# Reading a Nanobody Interface Against a Yippee-like Protein

The target was a yippee-like protein from Candida, a member of a conserved eukaryotic family. The binder was a nanobody, a single antibody domain that makes contact largely through three loops, CDR1 to CDR3. Both chains are numbered sequentially from their first residue. Structures and outcomes alike were computed, not measured.

Target sequence: MGLKYTNYFDNSQYTSPDTQILTCKGCSSHLCLSNLILSDNFSGSSGKALLVEQLINVDIDPVTEDTSMRTGLYKINKVKCQQCKKIVGWRYKKSYSYSESYKEGKFVIEKSYISMSK

Starting binder sequence: QVQLVESGGGSVQAGGSLRLSCAASGTVSKYFSMGWFRQAPGKEREGVAALIIEDGKTYYADSVKGRFTVSLDNAKNTVYLQMNSLKPEDTALYYCAAQDKTYGGDYGPPGKMYWGQGTQVTVSA

Predicted complex (target, then binder):
Amino acid sequence: MGLKYTNYFDNSQYTSPDTQILTCKGCSSHLCLSNLILSDNFSGSSGKALLVEQLINVDIDPVTEDTSMRTGLYKINKVKCQQCKKIVGWRYKKSYSYSESYKEGKFVIEKSYISMSK
Amino acid sequence: QVQLVESGGGSVQAGGSLRLSCAASGTVSKYFSMGWFRQAPGKEREGVAALIIEDGKTYYADSVKGRFTVSLDNAKNTVYLQMNSLKPEDTALYYCAAQDKTYGGDYGPPGKMYWGQGTQVTVSA
Repeated sequence: MGLKYTNYFDNSQYTSPDTQILTCKGCSSHLCLSNLILSDNFSGSSGKALLVEQLINVDIDPVTEDTSMRTGLYKINKVKCQQCKKIVGWRYKKSYSYSESYKEGKFVIEKSYISMSK
Repeated sequence: QVQLVESGGGSVQAGGSLRLSCAASGTVSKYFSMGWFRQAPGKEREGVAALIIEDGKTYYADSVKGRFTVSLDNAKNTVYLQMNSLKPEDTALYYCAAQDKTYGGDYGPPGKMYWGQGTQVTVSA
């Protein structure tokens, strides 16, 4: 899991007044800062999704899944909110194409499962 | 229940070629993708090649790009893997896989993956 906050982001962690906190829609747990969003050109089973650098307060399912996506072949792990246990997205473990390797270690979080707040 | 039956495996010397076939028990148009994975002894299963059913777009692992070609015969509901310039490191149990369209969007979470039983490919030096 690396270094994770178990509770919340606070003002000392913001780099800009425009930074928003992405929270779990079901339980309001802090999951990510908006300045860690790498791309909004992703989608999941529930609709639009965000590629993000890091998440906090999540559990990464240890069961690794093989999958193909429209961009290639991957190994992924499902990602759940640690508090409410809902699946909110996935983490890329491996990309089998070099052009997609930038995704490795990154997370996708589905917008339908999150809210933005300050 | 989906059935996937692989064939065409065998032994070949380095530099040789093999063609694997995977016949699906039903029409393949219902799947998002079909493709090939492989597992060598003591290693994790790894992706080799895939074909997106809707548009025929293909993907390859970097280790096989330029040597392997995945293709589909819609009339026979069969996906093929043409393997050329084989190397000893290509030795593995090769699995056919089909992936459902159970998730929306182009980049959604994985649909259910159906697996064949595998066909052995052995490449000797």

## The site and the starting interface

The target's site was built mostly from strands, Asp66 to Met69, Gly72 to Ile76 and Trp90 to Lys93, with loops at Ser43 to Ser45, Arg70 to Thr71 and Tyr96 to Ser97. It mixed charge (Asp66, Arg70, Lys75, Lys93) with aromatic surface (Trp90, Tyr92, Tyr96, Tyr98).

In the starting model, the binder's Arg45 formed a salt bridge with the target's Asp66, while Glu54 and Asp55 in CDR2 did the same with Arg70. In CDR1, Phe32 covered Met69 and Arg70, and Ser33 hydrogen-bonded to Ser68. CDR3 reached the Ser43 loop and Trp90.

The starting design was the first running best. Each round altered the running best, and a variant replaced it only if predicted to be better.

## Round 1: Y107D and P110R

Both substitutions fell in CDR3. Tyr107 lightly touched several target residues, among them Ser43, Met69 and Trp90, and Pro110 grazed Thr67. Binding of the binder after Y107D and P110R was predicted to be worse than that of the running best. Asp107 gained hydrogen bonds to the backbone of the target's Ser43 and lay against Phe42, while Arg110 made only light contact with Gly44 and Ser45. Perhaps the new polar contacts did not repay the lost aromatic surface.

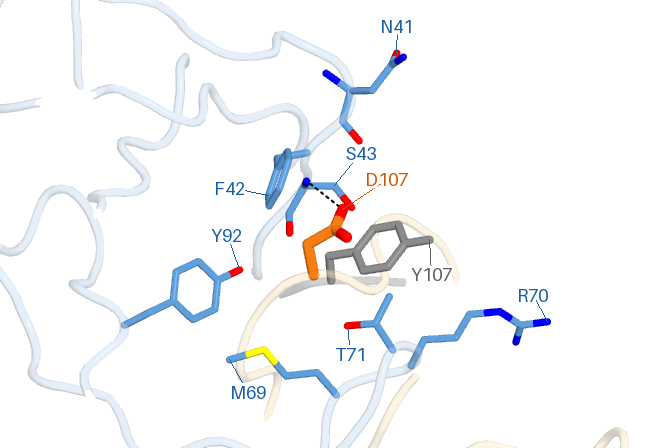
Y107D in orange over the old tyrosine in gray, with the target's Asn41, Phe42, Ser43 and Met69 among the residues in blue. Only one of the repeated predictions is pictured each time, with dashes for its possible hydrogen bonds; the text follows the consensus of the predictions, so the two can differ.

## Round 2: Y59W and M113K

In CDR2, Tyr59 hydrogen-bonded to the backbone of the target's Arg70 and covered Arg70, Thr71 and Gly72. In CDR3, Met113 sat against Thr67. It was Y59W with M113K whose consequences for binding were computed here: binding was predicted to worsen. Trp59 kept every listed contact of the tyrosine, and Lys113 moved onto Asp66, an oppositely charged neighbor. The contacts do not explain the loss.

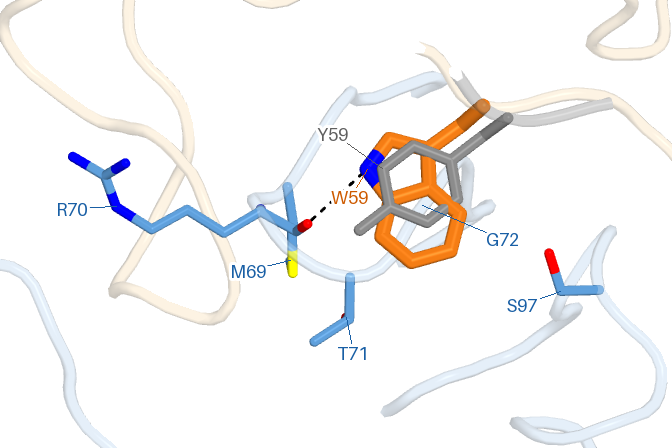
Y59W beside the target's Met69, Arg70, Thr71, Gly72 and Ser97.

## Round 3: Y107W and P109L

Tyr107 still had its scattered light contacts, and its CDR3 neighbor Pro109 rested on the target's Trp90. Binding to the target was then assessed for the variant with Y107W and P109L, which was predicted to bind less strongly than the running best. Trp107 now only brushed Ser45. Leu109 touched several residues, including Ile76, Lys78 and Ile87, but none firmly. Losing the proline's firm contact with Trp90 may have contributed.

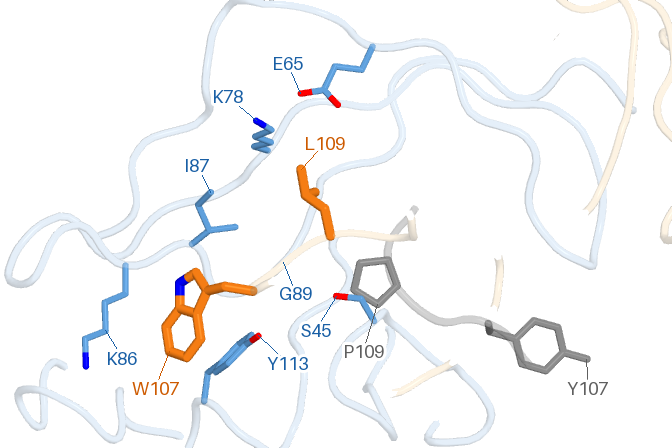
Y107W and P109L, with the old binder laid onto the new pose, near the target's Ser45, Lys78, Ile87 and Gly89.

## Round 4: Y107K and P110W

This pair replaced Tyr107, with its light contacts, by a charged residue, and Pro110, which grazed Thr67, by a large aromatic one. In summary, for Y107K with P110W, the predicted direction of binding was downward. Trp110 covered the target's Thr67, Met69 and Trp90, yet Lys107 had no steady contact. A likely reason is that the lysine's charge found no partner, a cost the tryptophan's gains did not offset.

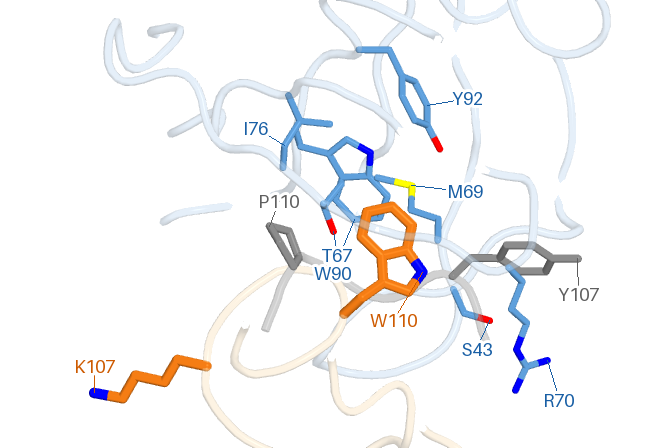
P110W and Y107K near the target's Ser43, Thr67, Met69, Trp90 and Tyr92.

## Round 5: F32L and Y107W

Phe32 in CDR1 covered the target's Met69 and Arg70, and Tyr107 was again the lightly touching residue of CDR3. Under F32L with Y107W, the predicted affinity of this binder did not move appreciably, and the running best stayed in place. Leu32 kept Met69 but lost Arg70. Trp107 settled on Ser43 and Arg70, and its backbone hydrogen-bonded to Ser43. The binder's Gln99 also came to rest on Ser68. Gains and losses may roughly have cancelled.

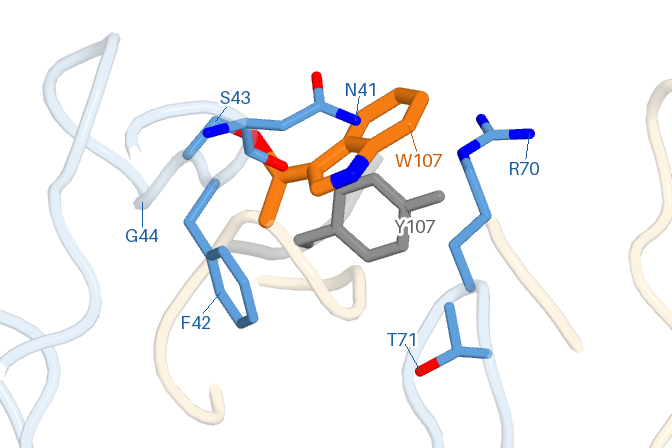
Y107W beside the target's Asn41, Phe42, Ser43, Gly44, Arg70 and Thr71.

## Round 6: Y107V and P109K

Here Tyr107 and Pro109, the latter resting on the target's Trp90, were exchanged together. Binding of the binder after Y107V and P109K was predicted to be worse than that of the running best. Val107 found a greasy patch of Phe42, Tyr92 and Val108, but Lys109 had only light contact with Ser45, Trp90 and Glu110. A flexible, charged lysine is probably a poorer partner for Trp90 than the compact proline.

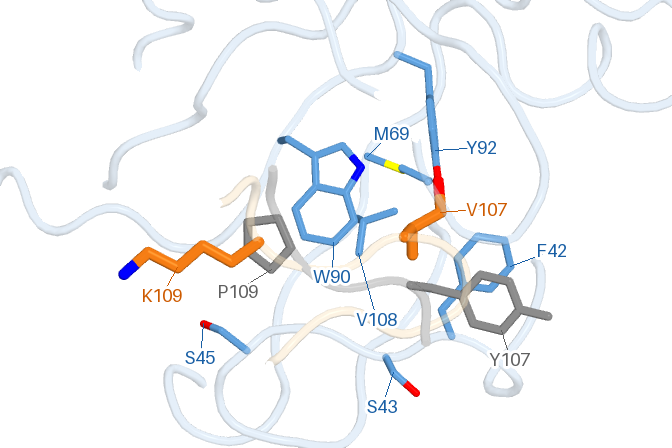
Y107V and P109K near the target's Phe42, Ser45, Trp90, Tyr92 and Val108.

## Round 7: S33T and G105Q

Ser33 in CDR1 hydrogen-bonded to the target's Ser68, whereas Gly105 in CDR3 had no steady contact. It was S33T with G105Q whose consequences were computed next: binding was predicted to worsen. Thr33 lost the hydrogen bond and merely grazed Ser68. Gln105 lightly met Asn41, Phe42, Ser43 and Arg70. Nearby, the binder's Asp106 gained hydrogen bonds to Thr71 and Tyr92, while Met113 left Thr67. The lost bond at Ser68 may be part of the cause.

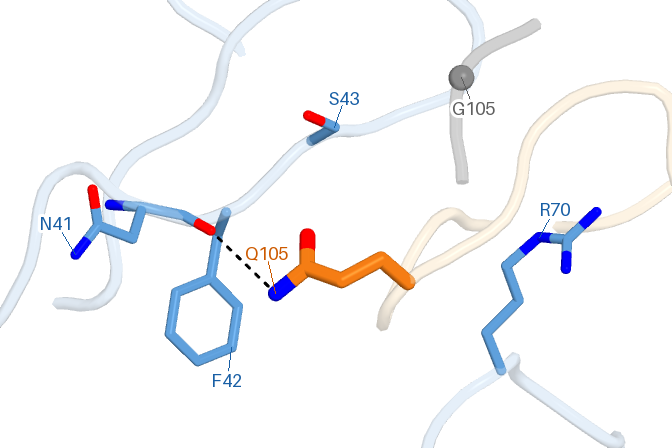
G105Q, with the old binder laid onto the new pose, near the target's Asn41, Phe42, Ser43 and Arg70.

## Round 8: Y103L and P109Y

Both sites lay in CDR3: Tyr103 rested on the target's Ser45, and Pro109 on Trp90. The variant carrying Y103L and P109Y was predicted to bind less strongly than the running best. Leu103 stayed on Ser45. Tyr109 kept Trp90 and added both packing and a hydrogen bond to Lys78, and the binder's Gln99 settled on Thr67. On contacts alone this looks like a gain, so the predicted loss remains unexplained.

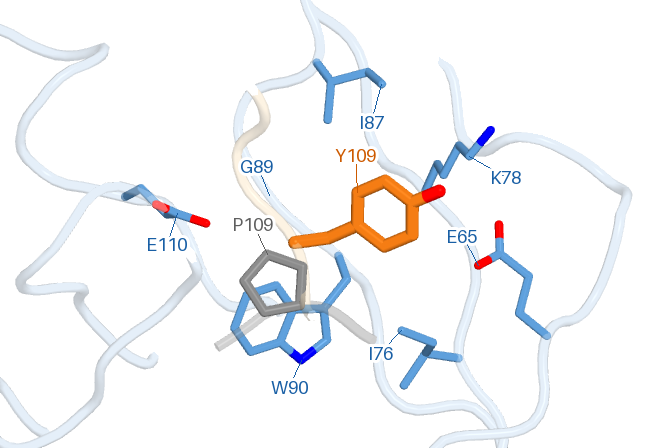
P109Y near the target's Ile76, Lys78, Ile87, Trp90 and Glu110.

## Round 9: I52Y and P110G

Ile52 in CDR2 lay against the target's Arg70, and Pro110 in CDR3 grazed Thr67. In summary, for I52Y with P110G, the predicted direction of binding was upward, and this variant became the running best. Tyr52 hydrogen-bonded to the backbone of Met69 and Gly72 and covered Met69 and Arg70. Gly110 had no steady contact, and the binder's Glu54 lost its salt bridge with Arg70. The likeliest source of the gain is the tyrosine, which pairs an aromatic face with a polar group, though the two substitutions were not separated.

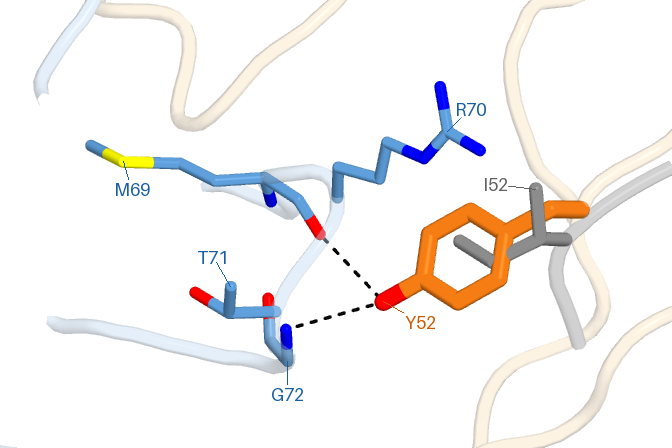
I52Y beside the target's Met69, Arg70, Thr71 and Gly72.

## Round 10: S33R and G105S

Ser33 still hydrogen-bonded to the target's Ser68, and Gly105 now lightly touched Arg70. Under S33R with G105S, the predicted affinity of this binder moved sharply downward. Neither new side chain was placed reliably in the model, so no contacts can be read from it. One plausible reason is size, since arginine is far bulkier than the serine it replaced.

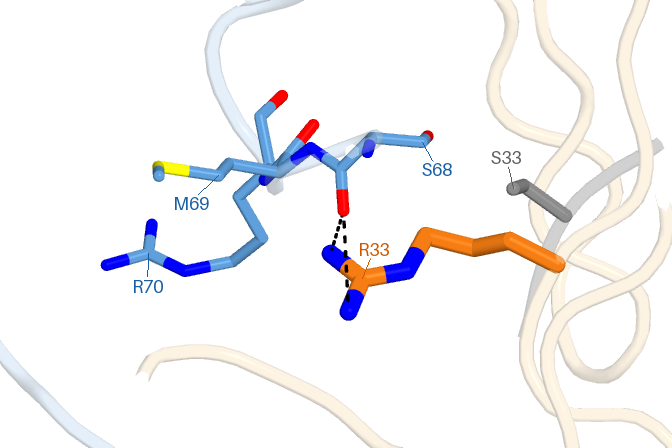
S33R near the target's Ser68, Met69 and Arg70.

## Round 11: F32W and Y107I

In the running best, Phe32 covered the target's Ser68, Met69 and Arg70, and Tyr107 rested on Ser43. Binding of the binder after F32W and Y107I was predicted to be worse than that of the running best. Trp32 had no steady contact, while Ile107 held Ser43 and added Arg70. The lost CDR1 contacts are the probable cause, perhaps because the larger ring did not fit.

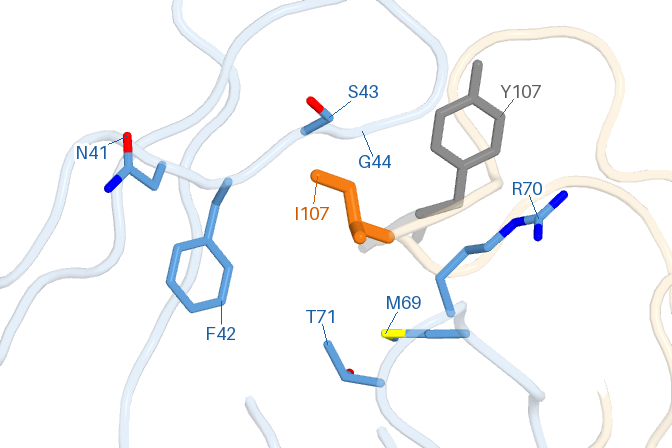
Y107I near the target's Ser43, Gly44, Met69, Arg70 and Thr71.

## Round 12: F32W and Y52D

F32W returned, now beside a change to Tyr52, which hydrogen-bonded to the backbone of the target's Met69 and Gly72 and covered Met69 and Arg70. It was this pair whose consequences were computed: binding was predicted to worsen greatly. Trp32 kept only Arg70. Asp52 formed a salt bridge with Arg70, and the binder's Asp62 gained contact with Tyr98. The new salt bridge probably did not make up for the tyrosine's wider contacts.

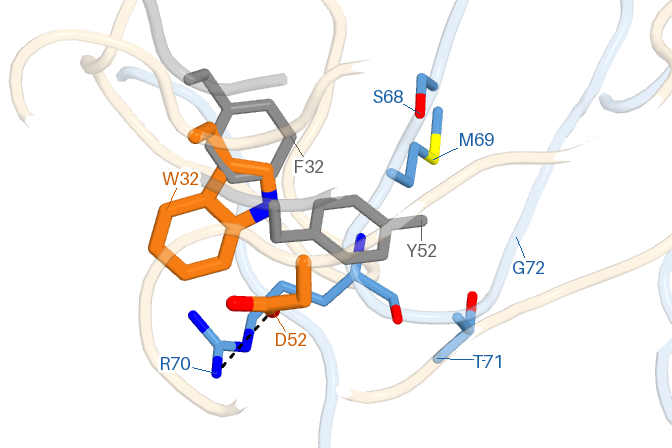
Y52D and F32W near the target's Ser68, Met69, Arg70, Thr71 and Gly72.

## Round 13: K57R and Q99Y

Lys57 in CDR2 sat near the target's Arg70, a like charge. Gln99 in CDR3 hydrogen-bonded to Thr67 and Ser68. The variant with K57R and Q99Y was predicted to bind more strongly than the running best, and it took that place. Arg57 remained close to Arg70 but now hydrogen-bonded to its backbone. Tyr99 kept a hydrogen bond to Thr67 and lay against Ser68. Tyrosine's added aromatic surface may have helped, but the pair cannot be divided.

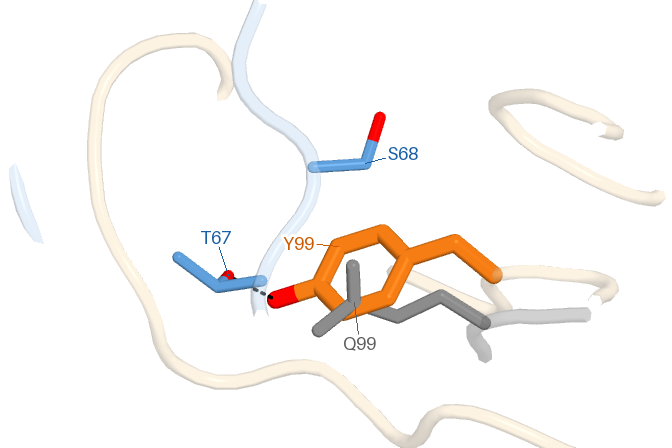
Q99Y beside the target's Thr67 and Ser68.

## Round 14: Y52I and R57K

This pair restored the starting residues at two CDR2 positions. Tyr52 held the target's Met69, Arg70 and Gly72, and Arg57 hydrogen-bonded to the backbone of Arg70. In summary, for Y52I with R57K, the predicted direction of binding was steeply downward. Ile52 only grazed Met69 and Arg70, and Lys57 had no steady contact. The binder's Glu54 regained its salt bridge with Arg70, and Tyr59 shifted from Leu73 toward Arg70. The lost hydrogen bonds probably outweighed these returns.

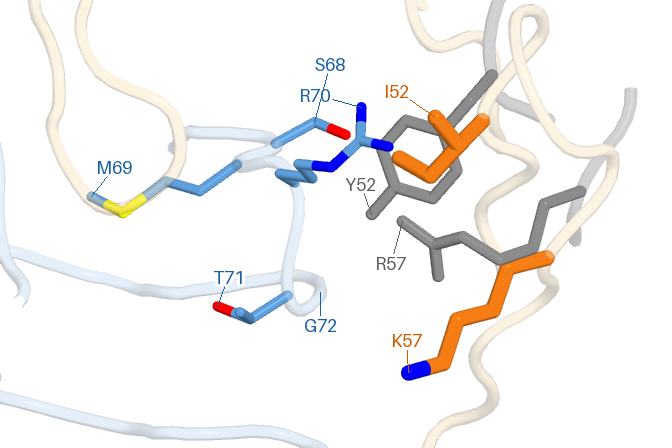
Y52I and R57K near the target's Ser68, Met69, Arg70, Thr71 and Gly72.

## Round 15: Y99F and Y107F

Two CDR3 tyrosines each gave up a hydroxyl group. Tyr99 hydrogen-bonded to the target's Thr67 and lay against Ser68; Tyr107 rested on Arg70. Under Y99F with Y107F, the predicted affinity of this binder stayed about the same, and the running best was kept. Phe99 held Ser68 without the hydrogen bond, and Phe107 lightly touched Ser45 and Met69. The aromatic rings may matter more here than the hydroxyls.

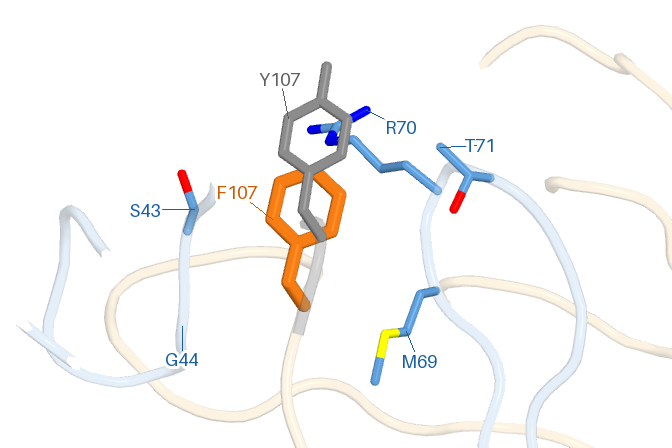
Y107F near the target's Ser43, Gly44, Met69, Arg70 and Thr71.

## Round 16: Y99V and G104D

Tyr99 had the same contacts with Thr67 and Ser68, and Gly104 in CDR3 grazed the target's Ser45. Binding of the binder after Y99V and G104D was predicted to be far worse than that of the running best. Val99 barely reached Ser68, and Asp104 only skimmed Ser43 and Gly44. Elsewhere, the binder's Phe32 lost Ser68 and Asp55 lost its salt bridge with Arg70, while Asp62 gained Tyr98. Valine's smaller, non-aromatic side chain may be part of the reason.

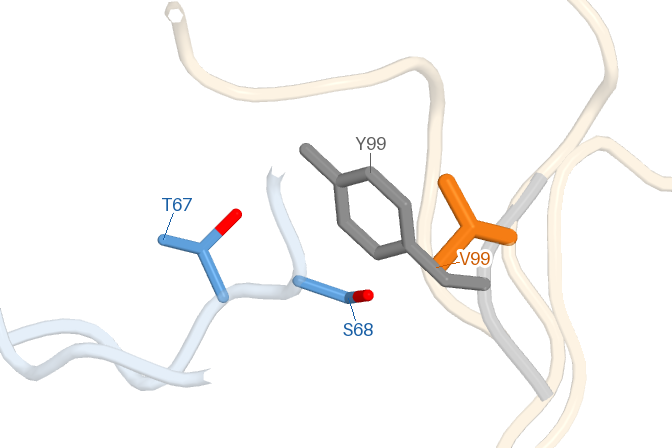
Y99V beside the target's Thr67 and Ser68.

## The final design

The best design overall was the variant from Round 13, which carried I52Y, K57R, Q99Y and P110G. It was predicted to bind far better than the starting design, with moderate confidence in its modelled interface.

Final binder sequence: QVQLVESGGGSVQAGGSLRLSCAASGTVSKYFSMGWFRQAPGKEREGVAALYIEDGRTYYADSVKGRFTVSLDNAKNTVYLQMNSLKPEDTALYYCAAYDKTYGGDYGPGGKMYWGQGTQVTVSA

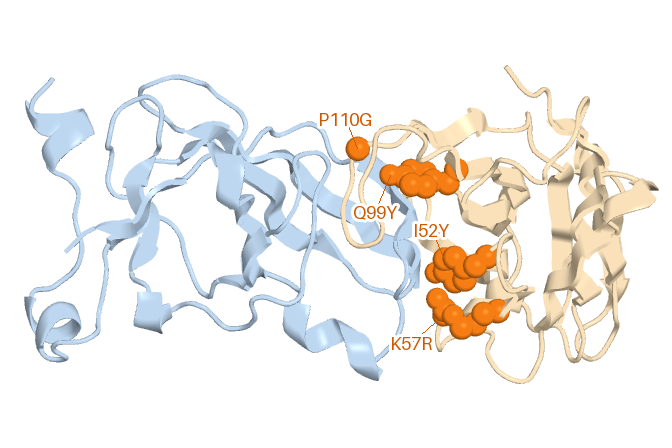
The whole final complex, target in pale blue and binder in pale orange, with the side chains that differ from the start as orange spheres.

## What this target wants from a binder

The predictions favor a CDR2 that grips the strand and loop from Met69 to Gly72. Position 52 did best with tyrosine, which combines aromatic surface and hydrogen bonding; isoleucine and aspartate fared worse, though always alongside another change. Arginine at 57 appeared in the better design, and lysine in the weaker ones, again never alone.

In CDR3, an aromatic residue at 99 looks favorable. Phenylalanine matched tyrosine, while valine came with a large loss shared with G104D. Position 107 also seems to prefer an aromatic ring: phenylalanine held, tryptophan held once and lost once beside P109L, and aspartate, lysine, valine and isoleucine all appeared in weaker variants. Proline at 109, against Trp90, is best kept, since leucine, lysine and tyrosine each accompanied a loss.

In CDR1, a small serine at 33 suits Ser68; threonine and especially arginine accompanied losses. At 32, phenylalanine is the safer choice: leucine held, but tryptophan was in two weaker pairs.

The binder's salt bridges from Arg45 to Asp66 and Asp55 to Arg70 persisted in the final model and are sensible to keep, although neither residue was varied. Finally, added contacts are not enough by themselves: Y103L with P109Y gained several and was still predicted to be worse.